The surface that this minibinder covers is largely helical, a patch of nonpolar side chains interspersed with lysines and amides. It belongs to a DUF2624 domain-containing protein from Pallidibacillus, and the sequence used here may be one domain of that protein. All structures and effects on binding described here are predicted by computation, and none has been measured.

Target sequence: MKFLEKIINAKLNGISGKELQKFAFQFNIDVTLEQAELVSRYLKGKNIDVFNKTDRENLLKEISNIAGPETAKKVNQLFSNFVN

Starting binder, 93 residues: MTKFEQAVEELKEEYAGDNEEGRQEIESFADKQKKKLIKAAAKDKKSEEYQRAFNNLSILFFLASPGGDFSDEQEELEKVVDKKAKKLKKKQQ

Structure prediction before any mutation:
């Protein structure tokens, strides 16, 4: 699945806060626009590899700081389920 | 052509182009997850297996959708899957 991982990383690294909020809602993850914009800003230009354990853990920590630990848990579950 | 099939074709064209390995990876993932979703729907739509496959296919809609809203695509997928799941259950009787 290396090709799909590249597509996902590219999409996430370029995602707007508005798009991210709508995406999260589709997966029953409720975040404010302000929270989504902060996460989007964190992602932008960093070339984060969400399939790399360190990058993913750092992203999840940032999401927890911005939107709380329950939101970060839901996001972690979404990534874990995709691999399988 | 269903909206799911359209999304898969769009991903192949936009991200793989002439890269046959990339096109096959997209197609194989989509096919595998759709088959898992149908099998899970025939058994128990409340199962973790159903939710996992549905979320994985919804990720494909996300990748193909610039606006982040793919509710119509999800709804059509569920209807198609339910129909195929009903057909699968009849064959198991």
């Amino acid at each position: 699945m290396k090709f799909l991982e590249k597509i996902i990383n590219a999409k996430l690294n370029g995602i707007s806060g508005k798009e991210l909020q709508k995406f999260a809602f589709q997966f029953n993850i409720d975040v404010t626009l302000e929270q989504a914009e902060l996460v989007s800003r964190y992602l932008k230009g960093k070339n984060i590899d969400v399939f790399n354990k360190t990058d993913r853990e750092n992203l999840l920590k940032e999401i927890s700081n911005i939107a709380g630990p329950e939101t970060a848990k839901k996001v972690n579950q979404l990534f874990s389920n995709f691999v399988n | 052509m269903t909206k799911f099939e359209q999304a898969v074709e769009e991903l192949k064209e936009e991200y793989a182009g002439d890269n046959e390995e990339g096109r096959q990876e997209i197609e194989s993932f989509a096919d595998k997850q759709k088959k898992k979703l149908i099998k899970a729907a025939a058994k128990d739509k409340k199962s973790e297996e159903y939710q996992r496959a549905f979320n994985n296919l919804s990720i494909l809609f996300f990748l193909a959708s610039p606006g982040g809203d793919f509710s119509d695509e999800q709804e059509e997928l569920e209807k198609v899957v339910d129909k195929k799941a009903k057909k699968l259950k009849k064959k198991q009787q």

Helices 1 and 2 of the starting binder meet the target's N-terminal Met1, Phe3, Leu4 and Ile7. Helix 3 lies across target Ile8, Lys11, Phe23, Phe27 and Phe82, and the following loop reaches target Gln26. Each step modifies the best design so far, called the reference, and is compared with it.

The first step, R52K in helix 3, leaves predicted affinity about the same. Lysine rests against target Asn81 as arginine does, suggesting that either long, basic side chain serves here. The starting design remains the reference.

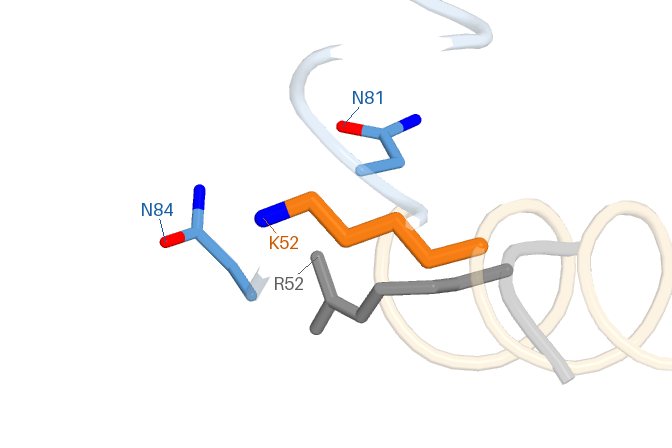
R52K beside target Asn81 and Asn84, with the old side chain in gray, the new one in orange and target residues in blue. Dashes in these pictures mark polar contacts in a single prediction; the text counts only contacts that most of the models share.

G22Q, in helix 2, is favored by the calculation. Glycine only grazes target Phe3, whereas glutamine has a side chain to lay against the ring. Binder Glu25 also gains a hydrogen bond to the backbone of target Met1, and binder Ile59 reaches target Leu78, although Ser71 loses its bond to target Gln26. Better coverage of the ring is a plausible cause, perhaps aided by glutamine's greater preference for helices. G22Q is carried forward.

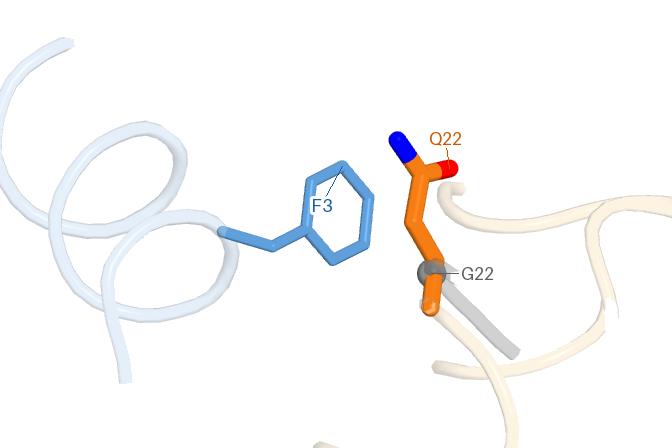
G22Q and target Phe3.

Y15M/N56F/F70N scores far below the new reference. In helix 1, Met15 keeps tyrosine's contact with target Ile7 but loses Phe3. In the loop, Asn70 gives up phenylalanine's packing against target Gln26 and Phe27. In helix 3, Phe56 still meets target Phe82, but cannot make asparagine's hydrogen bond to the Asn81 backbone. Lost aromatic packing and the missing bond may both contribute, and the set is discarded.

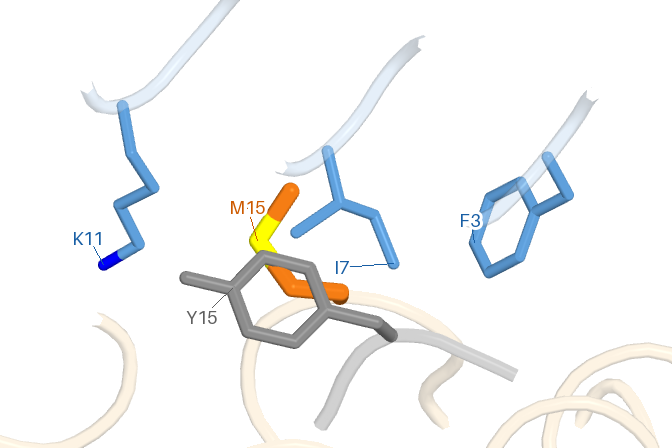
Y15M with target Phe3, Ile7 and Lys11.

With Y15M/E25D/D69M, predicted affinity is lower. Binder Glu25 hydrogen-bonds to the target backbone from Met1 through Leu4, where the start of a helix offers exposed NH groups suited to a carboxylate. Aspartate, shorter by a methylene, retains only the bond to Met1. Binder Met15 this time touches both target Phe3 and Ile7, and Met69 adds packing against target Gln26. The shortened acid is therefore the likeliest cause, though it is not tested alone. The reference stands.

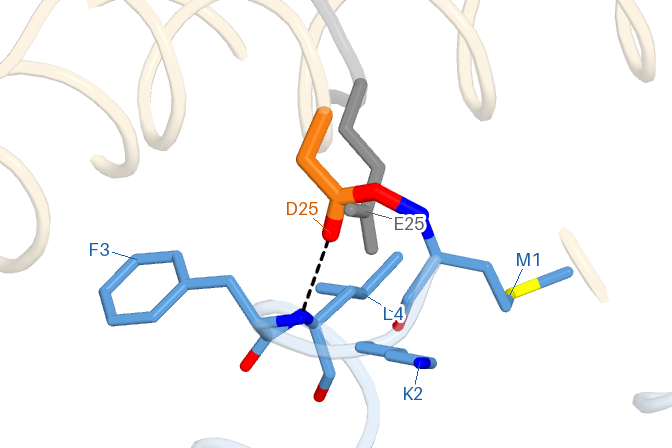
E25D with target Met1, Lys2, Phe3 and Leu4.

The calculation disfavors Q22L/F62Y/L63T. Binder Leu22 keeps the contact with target Phe3 and adds Ile7, but the binder as a whole shifts. In helix 3, Tyr62 leaves target Lys11, Leu12 and Ile15, stays on Phe23 and hydrogen-bonds to Gln26, while Thr63 exchanges target Ile7 and Lys11 for Leu12 and Phe23. Binder Tyr15 and Ile26 both lose target Phe3. The new contacts apparently fail to repay the old, and none of the substitutions is kept.

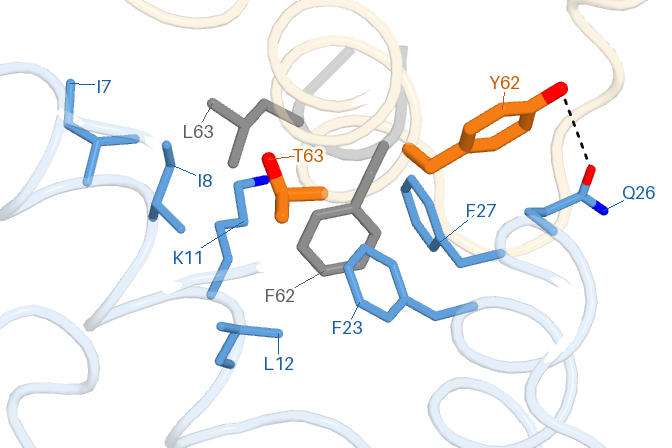
L63T and F62Y among target Ile7, Ile8, Lys11, Leu12, Phe23 and Gln26.

F62M is predicted to stabilize the complex. Phenylalanine here touches target Lys11, Leu12, Ile15 and Phe23, and methionine retains only Phe23, so the contacts alone do not explain the gain. A flexible nonpolar chain may fit between the helices with less strain than a rigid ring. The reference now carries G22Q/F62M.

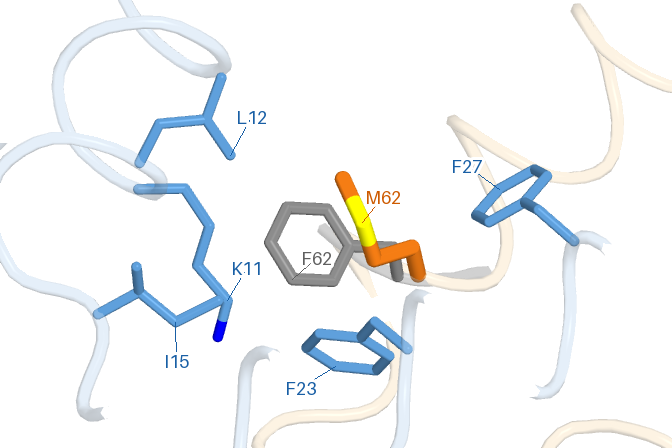
F62M with target Lys11, Leu12, Ile15, Phe23 and Phe27.

A53L, in helix 3, scores below the reference and is dropped. Neither alanine nor leucine makes a lasting contact with the target, so the interface offers no explanation. The larger side chain might disturb the binder's own packing.

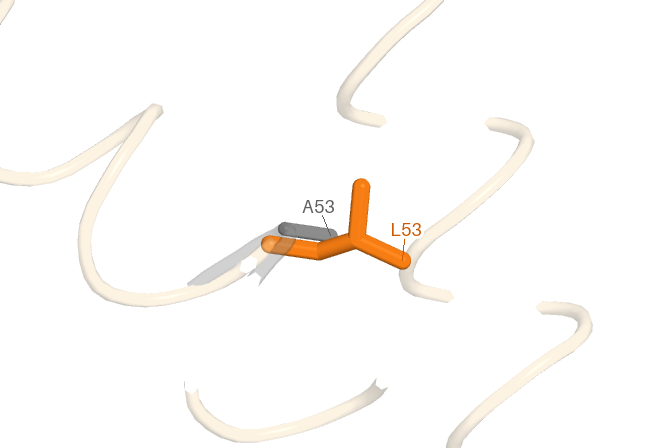
A53L, with no target residue near enough to be drawn.

The next step, K36L/P66E/D69R, is predicted to destabilize the complex. Binder position 36, in helix 2, does not engage the target in either form. In the loop, Pro66 brushes target Lys11 and Glu19 and Asp69 hydrogen-bonds to target Gln26, whereas neither replacement holds a steady contact. Losing that bond or proline's restraint on the loop could account for the result. The set is not retained.

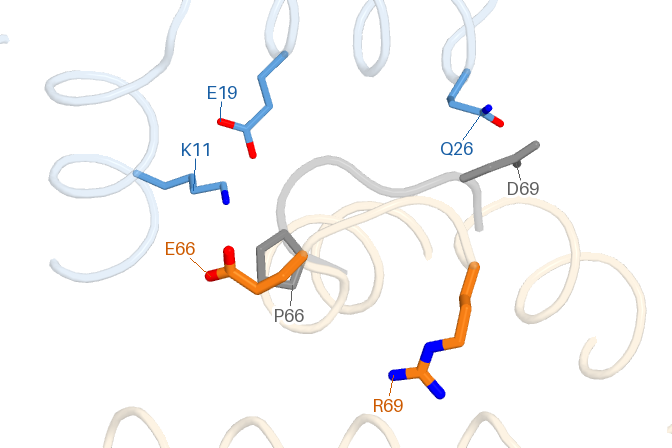
P66E and D69R with target Lys11, Glu19 and Gln26.

S71A, at the start of helix 4, scores about level with the reference. In the current model the serine hydroxyl bonds to target Gln26, which alanine scarcely reaches. The bond seems dispensable, as often happens where water can replace a polar partner. Serine stays in the reference.

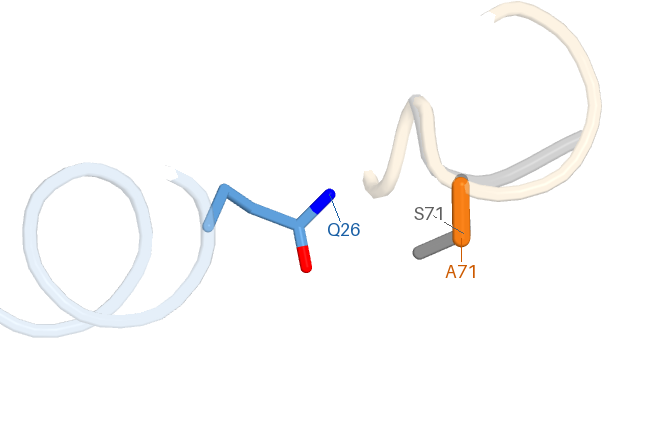
S71A beside target Gln26.

F29Q/L63F/Q74M is strongly disfavored by the calculation, which finds no reliable placement for the binder. Only the old contacts can be interpreted: binder Phe29 covers target Met1, Leu4 and Phe82, Leu63 lies against target Ile7, Ile8 and Lys11, and Gln74 skims target Gln26. A polar amide at 29 could spoil a hydrophobic cluster, and a ring at 63 could crowd the target helix, but their effects cannot be separated. The reference is unchanged.

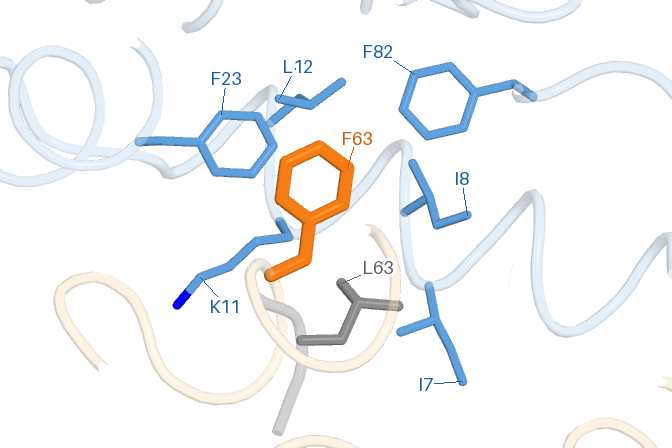
L63F with target Ile7, Ile8, Lys11, Leu12, Phe23 and Phe82.

Predicted affinity is far lower for Q22L/E25W/N56D, and the bound arrangement is again too uncertain to describe. In the reference, binder Gln22 touches target Phe3, Glu25 bonds to the backbone of target Phe3 and Leu4, and Asn56 meets target Phe82. Tryptophan cannot accept hydrogen bonds as a carboxylate does, and aspartate would put a negative charge beside a nonpolar ring. Either may be costly, and all three substitutions are set aside.

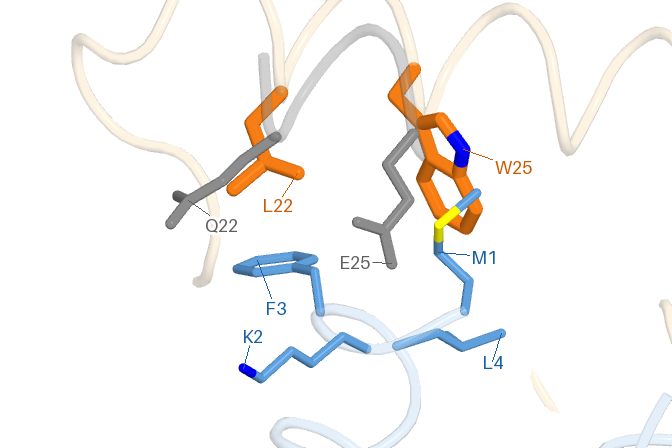
E25W and Q22L with target Met1, Lys2, Phe3 and Leu4.

The calculation is essentially indifferent to K32R in helix 2. Lysine has no persistent partner on the target, and arginine only brushes target Met1 and Val83. Keeping the charge at this peripheral position seems to change little, and the reference retains lysine.

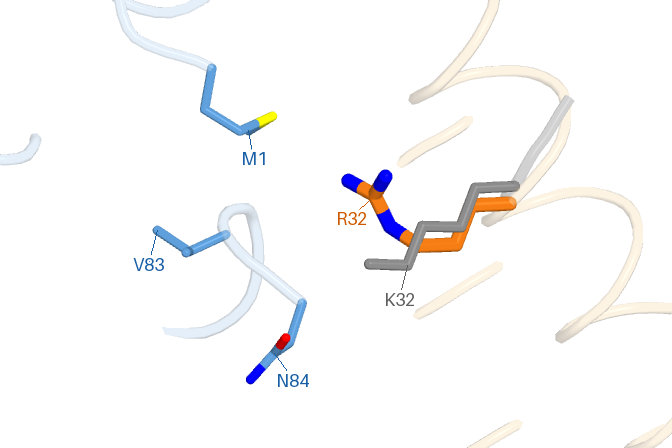
K32R near target Met1, Val83 and Asn84.

M62E is predicted to destabilize the complex greatly. Glutamate still touches target Phe23, but brings a carboxylate where methionine offers a nonpolar thioether, and binder Phe70 loses its own contact with that ring. New hydrogen bonds, from binder Tyr15 to target Lys11 and from the binder's Gly67 backbone to target Lys22, do not compensate. The probable cost is that of stripping water from a charge in hydrophobic surroundings. Met62 stays.

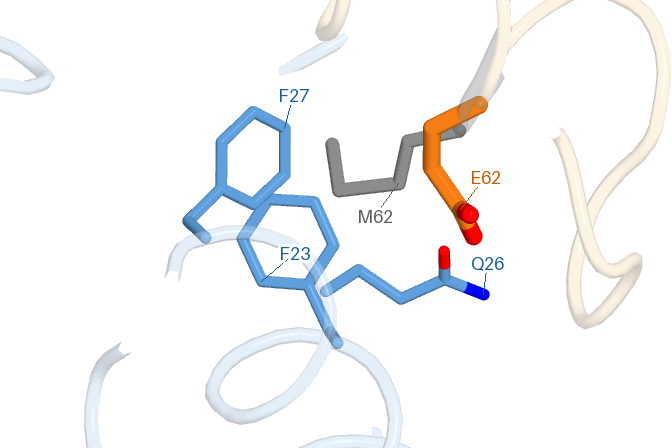
M62E with target Phe23, Gln26 and Phe27.

K32A/R52M/N56I scores far below the reference and is discarded. Binder Ala32 has no steady target contact, Met52 keeps target Asn81, and Ile56 touches target Asn81 as well as Phe82. Elsewhere, binder Ile26, Phe29 and Ile59 lose target Leu4, Phe82 and Ile8, respectively. The same losses occur in the step containing N56F, which suggests, without isolating it, that a bulkier nonpolar residue at 56 unsettles the neighboring packing.

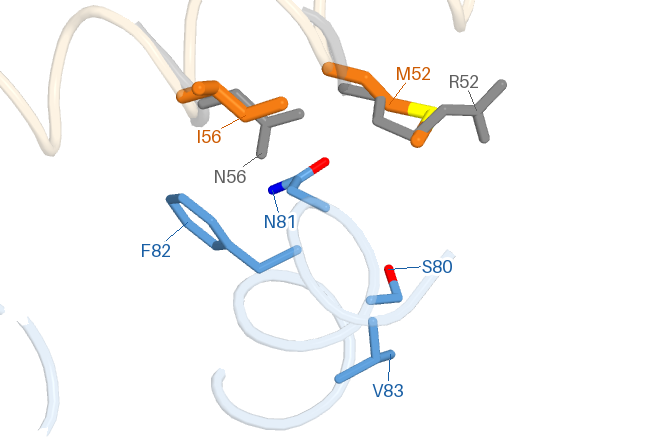
N56I and R52M with target Ser80, Asn81, Phe82 and Val83.

For K32R/I59M/S71A, predicted affinity is higher. Binder Ile59, in helix 3, touches target Ile8, Phe27 and Phe82. Methionine gives up Ile8 but adds Leu78 and Phe79, its longer, unbranched chain apparently reaching further into this aromatic cluster. Binder Asn55 regains contact with target Phe27, and Gln74 bonds to the backbone of target Gln26. Arg32 has no steady target partner, and Ala71 lacks serine's bond to Gln26. Because K32R and S71A are each neutral alone, I59M is the probable source of the gain. All three enter the reference.

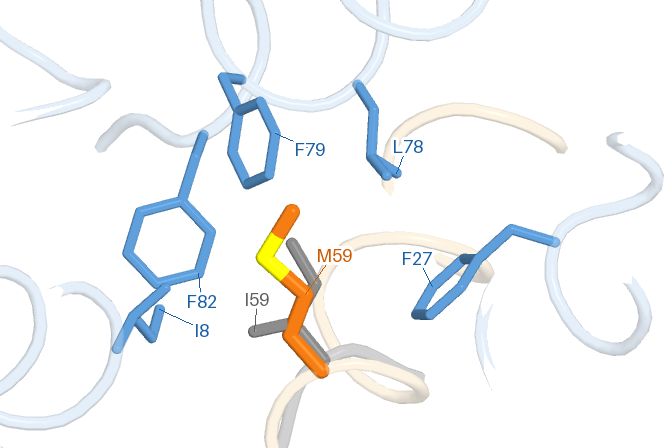
I59M among target Ile8, Phe27, Leu78, Phe79 and Phe82.

K12F/L37M/L63V is disfavored by the calculation. Binder positions 12 and 37 make no lasting target contact before or after, and Val63 touches target Ile7, Ile8 and Lys11 just as leucine does. Some packing is gained elsewhere while binder Ile26 loses target Leu4, so the contacts give no clear explanation. Valine's shorter reach and weaker helix preference may matter, as may changes within the binder. The set is dropped.

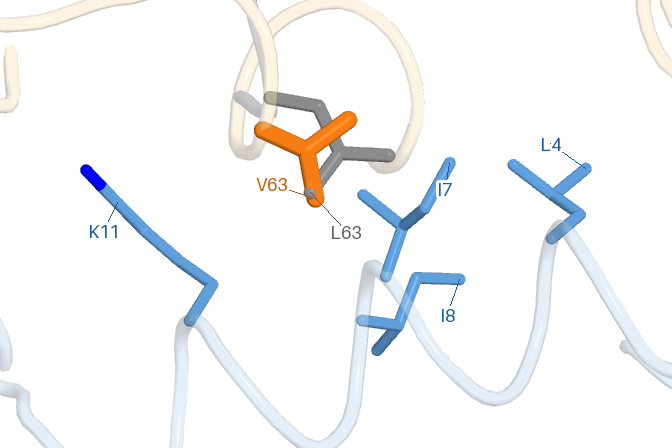
L63V with target Leu4, Ile7, Ile8 and Lys11.

P66K, in the loop, makes no appreciable difference to predicted affinity. Neither residue holds on to the target. Binder Asn55 loses target Phe27 and Gln74 loses its bond to the target's Gln26 backbone, which suggests that these contacts contribute little. Proline is retained.

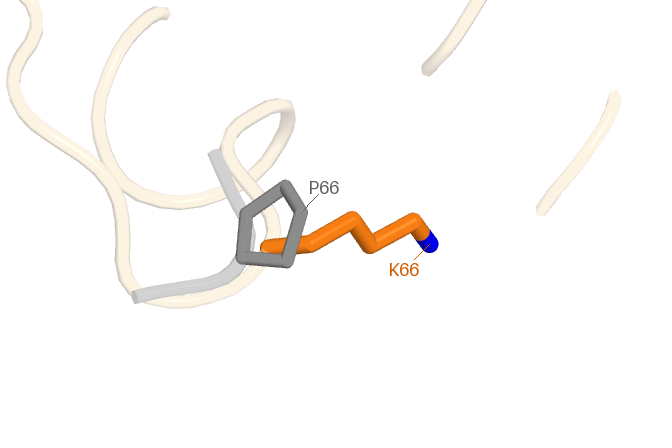
P66K, with no target residue close enough to be shown.

The best design overall is G22Q/K32R/I59M/F62M/S71A, whose predicted affinity is far higher than that of the start and whose interface is modelled with confidence.

Final sequence: MTKFEQAVEELKEEYAGDNEEQRQEIESFADRQKKKLIKAAAKDKKSEEYQRAFNNLSMLFMLASPGGDFADEQEELEKVVDKKAKKLKKKQQ

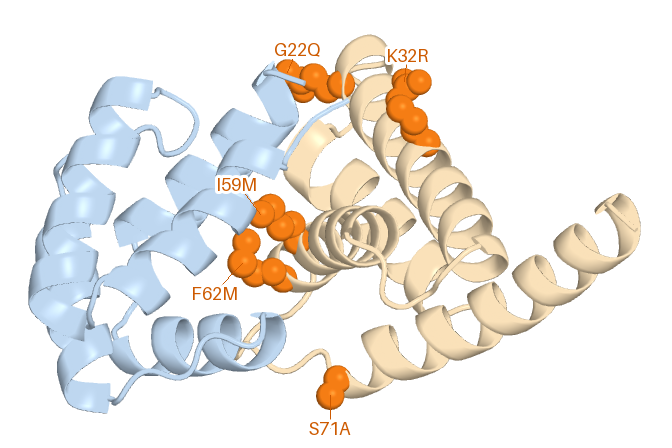
The whole final complex, with the target in pale blue, the binder in pale orange and side chains that differ from the start as orange spheres.

Against this target, the predictions favor flexible nonpolar side chains on binder helix 3: methionine at 59 for the target cluster of Phe27, Leu78, Phe79 and Phe82, and methionine at 62 for target Phe23. At the target's N-terminus they favor glutamine over glycine at binder position 22, covering Phe3, and apparently a glutamate at 25, long enough to reach the backbone at the start of the helix. The best design also keeps aromatic residues at 15, 29 and 70, leucine at 63, asparagine at 56 and Asp69 as a partner for target Gln26, although the evidence for these, as for Glu25, comes from combined substitutions. Binder positions 32, 52, 66 and 71 tolerate the single changes tried.

The clearest thing to avoid is a negative charge at binder position 62. Leucine at 53 is also disfavored despite having no steady target contact, as are the combinations that replace Glu25, Asn56 or Leu63 or remove the rings at 15, 29 or 70. In these predictions, a side chain whose shape and polarity match its surroundings appears to be worth more than one that merely adds contacts.